Fitting a minibinder to a MarR family regulator

The chemical problem at this site was that greasy helical side chains lay right beside arginines and a lysine, so a binder had to cover nonpolar surface while accommodating positive charge. The target was a DNA-binding MarR family transcriptional regulator, and the binder had 64 residues, with two helices joined by a loop. All structures and effects on binding here were computational calls, based on how a structure prediction model judged the interface, and none was measured.

Target sequence: MTTDDLPTRTEAVRALEAQFGELINRMRRVLTENAQRVSPGMLPGAYKVFTTVVNRERISQSALAEVLMVDKGQLSRTARELEQLGLIQRESDPDDGRASILSPTALGLERLAAARAPQEHTLMGTLRDWPLDDIHNLTRLLHALSAGALPGAEAAAGTGTPASDDRAPASQSLLDPVAPA

Starting binder: SEEREEIEEIIEELEEALEELEFDQFLTKDSDPDDDFGNFLKVVFKIIYKMLKQRLEEEKALLQ

In silico complex, binder last:
């Protein structure tokens, strides 16, 4: 048996893992590019905070920290930076004067729409010329893998108890961009 | 030895990959329902994270 024979099961699984890694790298590039299009120098963490405010339309700063599972102090700094860029606005909660309510500005909405307008790397765009049978087969294979490989995916996400696996990096530099070495 | 050093390098690569996946999962948290790419990748990230965790445990067991 030589190295040029049919791939073993181990080699096939490693090749699949490599292809998933390529998909993840592509997503990272898209998010980085979108952040830069919204505002030069914006990093993916701040972009995530900004898009979450846009998606929620109105959200308290404390609720935003809870949803994203990030440190409240780091979130407050990022929200202030987004506000200084004119992308979000802040108002006091009329029912709780200590709470700040965040919402996007008209400029923020325009910047996000413009950043997302190039859709060369969307899933729809990537799959546009694929045969539908291949898309359906990929969907079935991913579903089977998710159901078999992650039987606790619903339980791990929805236990209502400590999300220790989800919490591990939340108090770290997720919102403060660590300069890559 | 040489085999142990190889295993330790693989462990470091797996740990780095898991850290990057944890950040990727953060980037997809509370995503827009109309963000089809982000929603698709949530499932992919959970699968890969579990696979890499299992490989990490297996490699660590080789050092024991």
């Amino acid at each position: 048996m030589t190295t040029d024979d049919l791939p073993t099961r181990t080699e096939a699984v490693r090749a699949l893992e490599a292809q998933f890694g390529e998909l993840i790298n592509r997503m990272r590039r898209v998010l980085t590019e979108n952040a830069q299009r919204v505002s030069p120098g914006m990093l993916p963490g701040a972009y995530k905070v900004f898009t979450t405010v846009v998606n929620r339309e109105r959200i308290s700063q404390s609720a935003l920290a809870e949803v994203l599972m990030v440190d409240k102090g780091q979130l407050s700094r990022t929200a202030r930076e987004l506000e200084q860029l004119g992308l979000i606005q802040r108002e006091s909660d009329p029912d709780d004067g200590r709470a700040s309510i965040l919402s996007p500005t008209a400029l923020g909405l325009e910047r996000l729409a413009a950043a997302r307008a190039p859709q060369e790397h969307t899933l729809m765009g990537t799959l546009r010329d694929w045969p539908l049978d291949d898309i359906h087969n990929l969907t079935r294979l991913l579903h089977a893998l998710s159901a078999g490989a992650l039987p606790g995916a619903e339980a791990a996400a929805g236990t209502g108890t400590p999300a220790s696996d989800d919490r591990a990096p939340a108090s770290q530099s997720l919102l403060d961009p660590v300069a890559p070495a | 030895s040489e085999e142990r050093e190889e295993i330790e390098e693989i462990i470091e690569e797996l740990e780095e990959a898991l850290e990057e996946l944890e950040f990727d999962q953060f980037l997809t948290k509370d995503s827009d329902p109309d963000d089809d790419f982000g929603n698709f990748l949530k499932v992919v990230f959970k699968i890969i994270y579990k696979m890499l965790k299992q490989r990490l445990e297996e490699e660590k067991a080789l050092l024991q």

Each mutant was built on the best design so far, the incumbent, and compared with it.

L27E replaced a leucine on binder helix 1 that rested against target L31 and P44. Its predicted effect on binding was a reduction, and the starting design stayed. The mutant could not be placed reliably, but a carboxylate was probably a poor match for those nonpolar neighbours.

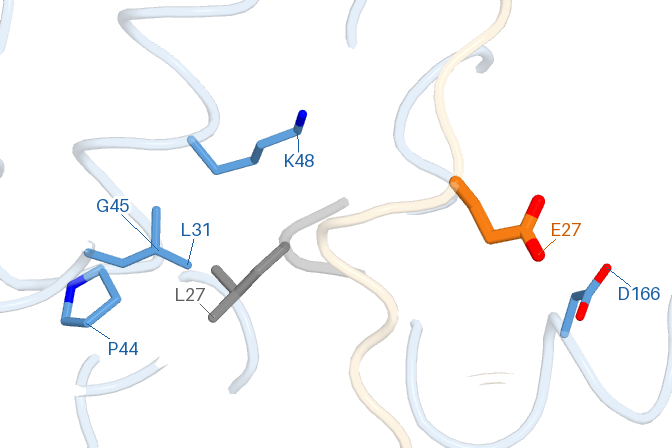
L27E overlaid on the earlier pose, with the old side chain gray, the new one orange, and target residues including L31, P44 and K48 blue. The close-ups each come from a single predicted structure, whose polar contacts are dashed; the text counts only contacts that most of the models share.

K29F changed a binder loop lysine that touched target L68 and hydrogen bonded through its backbone to target K48. The computed outcome was a decline, so it was dropped. No dependable pose emerged. Phenylalanine could in principle make the same backbone bond, so the old contacts left the cause unclear.

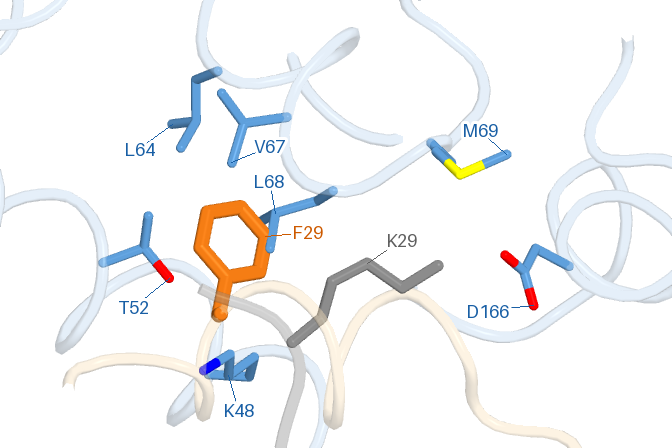
K29F overlaid on the earlier pose, with target residues including K48, V67 and L68.

F45M altered a helix 2 phenylalanine that lay against target I24 and M27. The binder was predicted to bind about as before, and the mutation was not kept. Methionine retained only the I24 contact, while the pose shifted and binder I47 reached target F20 and L142. Gains elsewhere may have offset the lost packing.

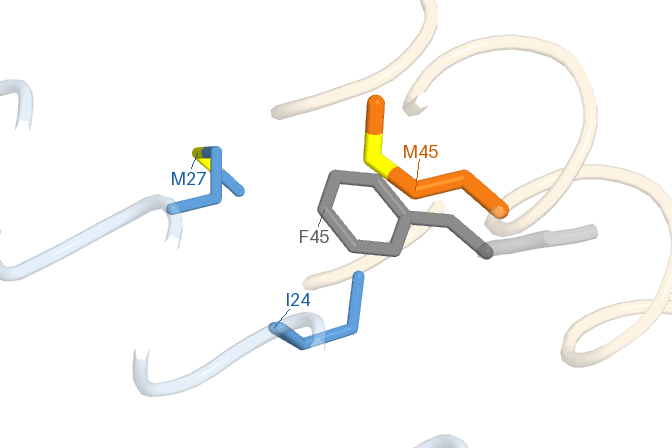
F45M with target I24 and M27.

T28Y enlarged a helix 1 threonine that only grazed target K48. Binding would probably be untouched, according to the prediction, so threonine stayed. The tyrosine met target M27 and L31, but the binder moved and its K29 lost target L68. The added packing seemed to be a trade with no net benefit.

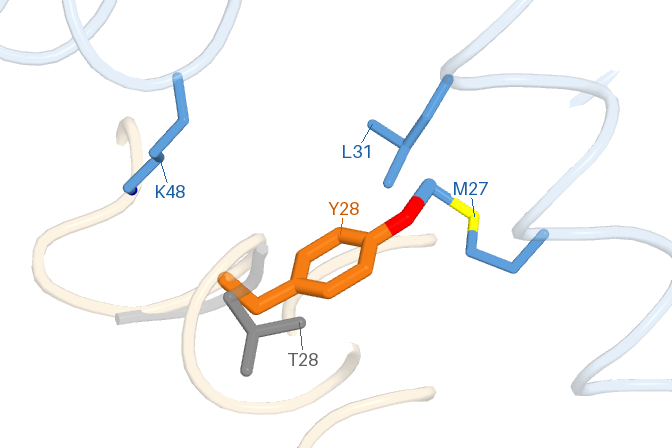
T28Y with target M27, L31 and K48.

F45T put a small polar residue in place of the phenylalanine covering target I24 and M27. Owing to this mutation, the modelled complex strengthened, and the mutant became the incumbent. Threonine hardly reached I24, so direct contacts did not explain the gain. Perhaps a short side chain eased crowding that both phenylalanine and methionine caused.

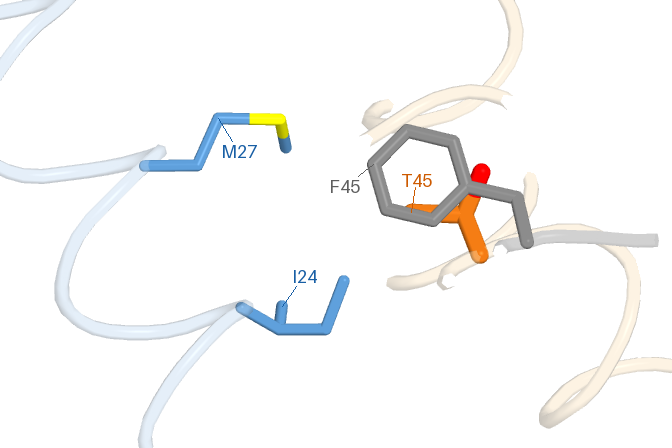
F45T with target I24 and M27.

E20W replaced a helix 1 glutamate that formed a salt bridge with target R28. With tryptophan there, the binder was expected to bind far less avidly, and glutamate was retained. There was no trustworthy pose to inspect, though losing the charge pair and adding a bulky ring were both plausible causes.

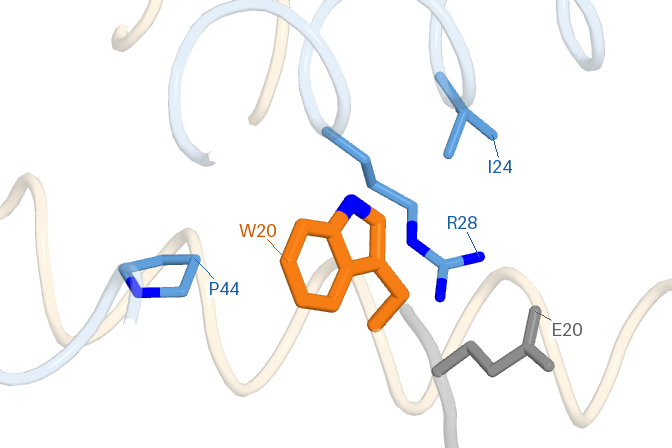
E20W with target I24, R28 and P44.

D24K reversed the charge of a helix 1 aspartate that touched target M27 and R28 and formed a salt bridge with the latter. Judged against the incumbent, the predicted effect was a large reduction in binding, and it was discarded. Its placement was uncertain, but lysine presumably turned attraction to the arginine into repulsion.

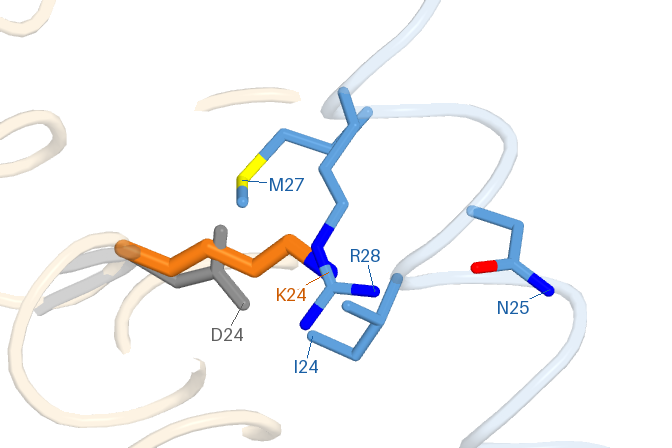
D24K overlaid on the earlier pose, with target I24, N25, M27 and R28.

D24Y exchanged the same aspartate, beside target M27 and R28, for a neutral aromatic residue. The computed result was a decline in binding, leaving the incumbent in place. Again no reliable pose was found. Since tyrosine brought no positive charge, losing the acid or adding bulk was apparently costly even without repulsion.

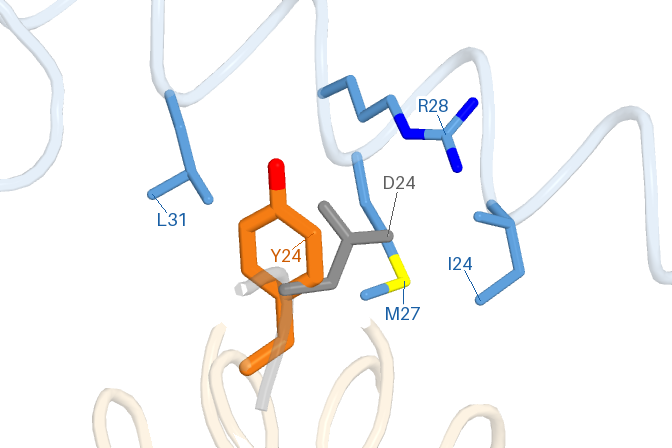
D24Y with target I24, M27, R28 and L31.

L41Y changed a helix 2 leucine that sat against target L23 and M27. The binder was now predicted to bind far more readily, making F45T+L41Y the incumbent. Tyrosine spanned target I24, M27 and L31, and the shifted pose brought binder F23 onto target P44 while giving up some other contacts. The broad ring probably covered this nonpolar helix face better than leucine did.

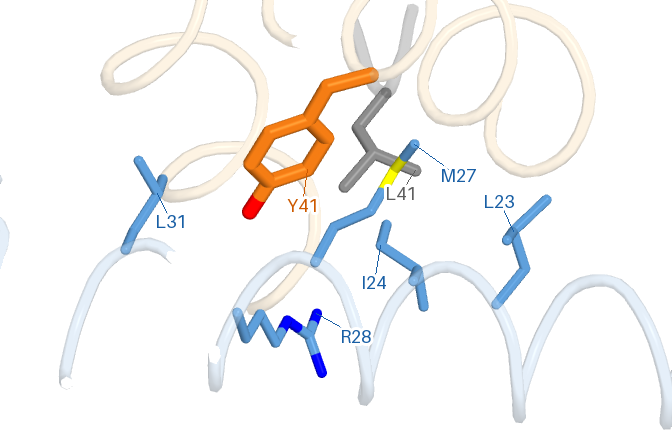
L41Y with target L23, I24, M27, R28 and L31.

Y41V shortened that tyrosine, which lay across target I24, M27 and L31. The prediction was that binding would be severely compromised, so tyrosine stayed. Valine held I24 and M27 but missed L31, and binder F23 left target P44 as the pose moved. Leucine had also missed L31, suggesting that reach mattered here beyond simple greasiness.

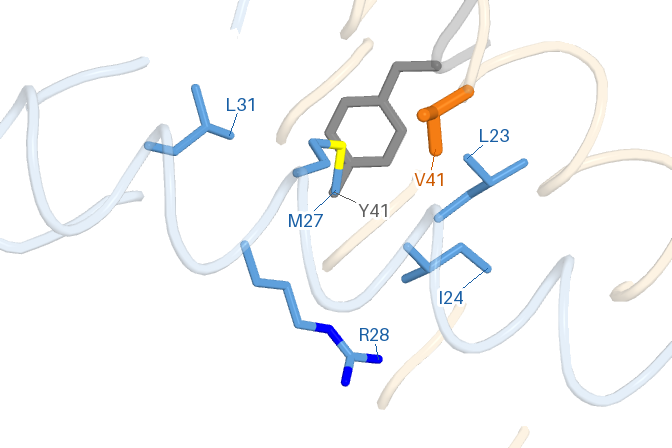
Y41V with target L23, I24, M27, R28 and L31.

E22Y replaced a helix 1 glutamate that merely brushed S171 and L174 near the target's C terminus. With this substitution the modelled complex weakened greatly, and it was set aside. The mutant had no convincing pose, and such faint original contacts did not account for so large a loss.

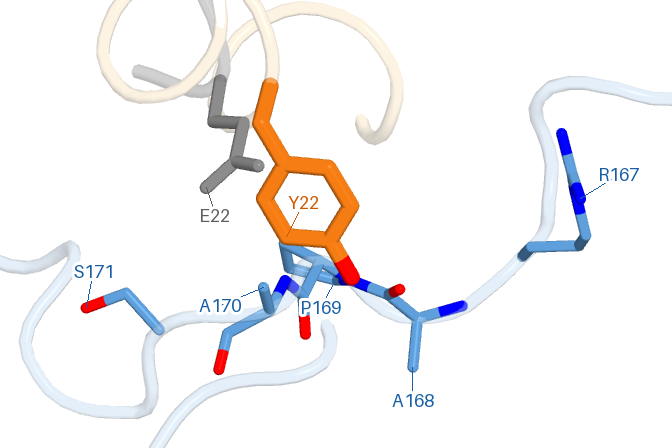
E22Y overlaid on the earlier pose, with target R167 through S171.

D24F revisited the binder aspartate, which in this incumbent touched target I24 and paired with target R28. The mutant was expected to bind far less avidly and was not kept. Phenylalanine contacted target I24, M27 and R28, but the salt bridge vanished, the pose shifted, and binder Y41 lost target I24 and L31. Together with lysine and tyrosine, this suggested that the position suited a small acid.

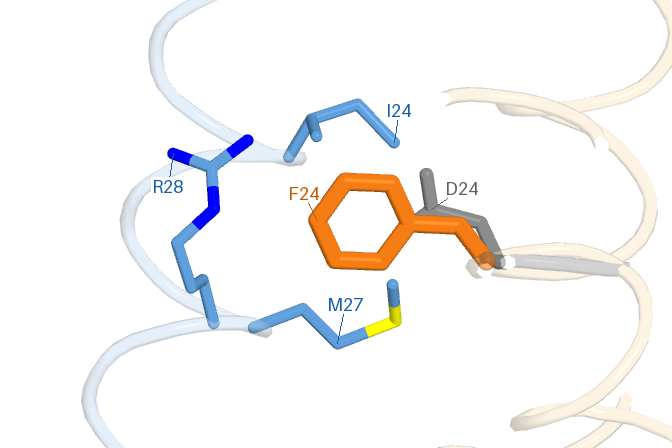
D24F with target I24, M27 and R28.

D30V altered a loop aspartate that formed a salt bridge with target R56 and leaned on target V67. Its predicted effect on binding was neutral, and the incumbent stood. Valine lay against target V67 and L68 and made a backbone hydrogen bond to target K48, while binder K29 lost its hold on K48 and L68. The loop seemed to compensate by swapping partners in a shifted pose.

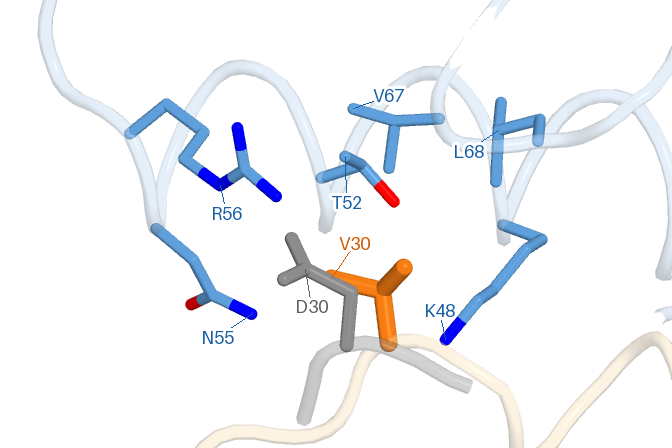
D30V with target residues including K48, R56, V67 and L68.

L27E was made again, now on F45T+L41Y, where the leucine touched target L31 and P44 and its backbone bonded to target K48. The computed outcome was a steep decline, so leucine remained. Glutamate kept only the backbone bond. As the pose moved, binder F23 lost target P44 and binder F26 lost target L68 and V70, suggesting that the charge unsettled the surrounding nonpolar cluster.

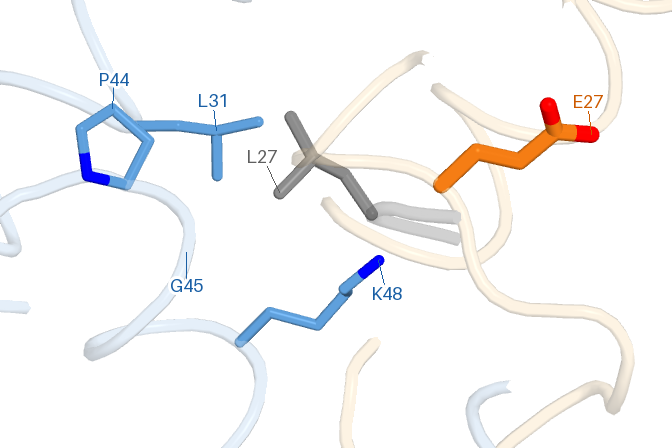
L27E with target L31, P44, G45 and K48.

D30T put threonine in place of the loop aspartate that met target R56 and V67. The binder was predicted to bind much as before, and the mutation was not carried forward. Threonine hydrogen bonded to target K48, binder K29 lost its bond there, and binder D32 paired with target R116. As with valine, other loop contacts may have made up for the missing salt bridge.

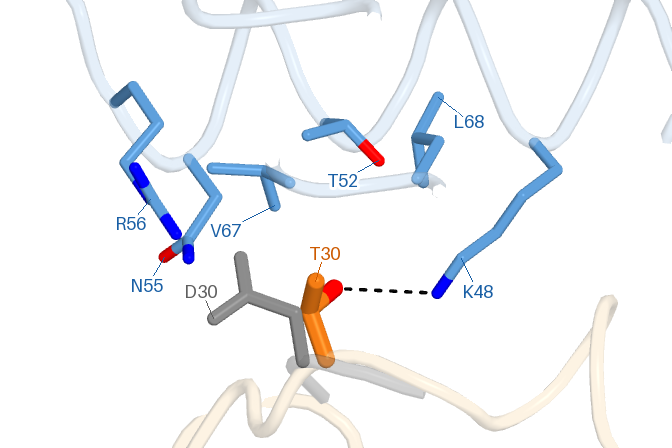
D30T with target residues including K48, N55, R56 and V67.

G38I added a side chain at a helix 2 glycine that had no consistent contact with the target. By the prediction, binding would probably be improved, and this mutant became the incumbent. Isoleucine only skimmed target L31. Elsewhere, binder K29 gained a hydrogen bond to the backbone of target L68, and binder D32 lost target N55. Replacing a flexible glycine may have steadied the helix, although the contacts alone did not settle the reason.

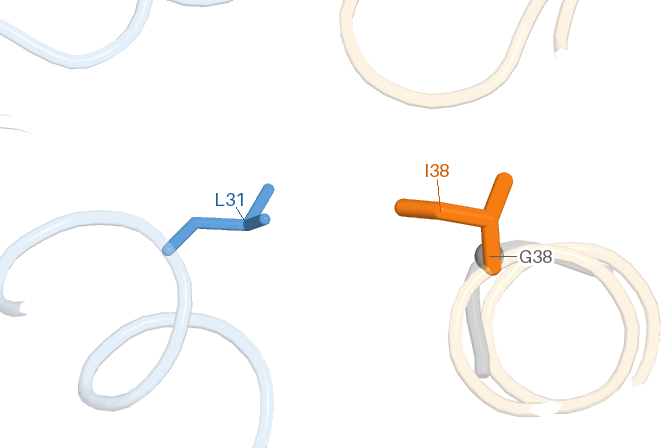
G38I with target L31.

The best design of the series was G38I+L41Y+F45T, which ranked far above the start in predicted binding and had a confidently modelled interface.

Final binder: SEEREEIEEIIEELEEALEELEFDQFLTKDSDPDDDFINFYKVVTKIIYKMLKQRLEEEKALLQ

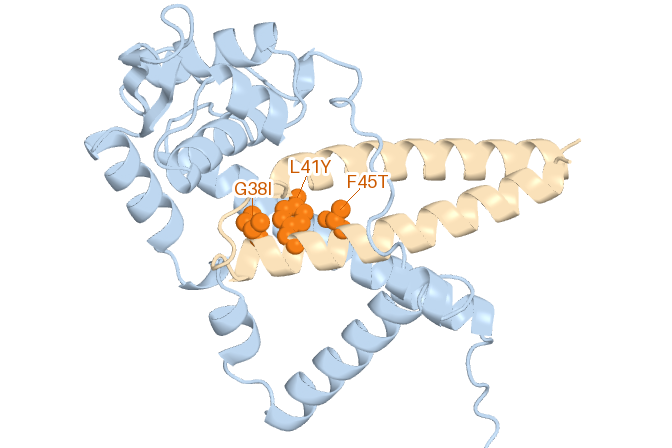
The whole final complex, with the target pale blue, the binder pale orange, and side chains that differ from the start as orange spheres.

Overall, the predictions favored broad nonpolar coverage of target I24, M27 and L31, with tyrosine at binder position 41 preferred over leucine or valine. Binder F37, F40, V44, I47 and I48 supplied further hydrophobic packing along helix 2, though none was varied. Size preferences were local: isoleucine beat glycine at binder position 38, whereas small threonine did best at 45.

On helix 1, the predictions favored leucine at binder position 27, against target L31 and P44 and flanked by binder F23 and F26, along with acids at binder positions 20 and 24 to pair with target R28. The loop salt bridge from binder D30 appeared replaceable. The binder changes to avoid, on these predictions, were an acid at 27, a base at 24, and aromatic replacements for E20, E22, D24 or K29.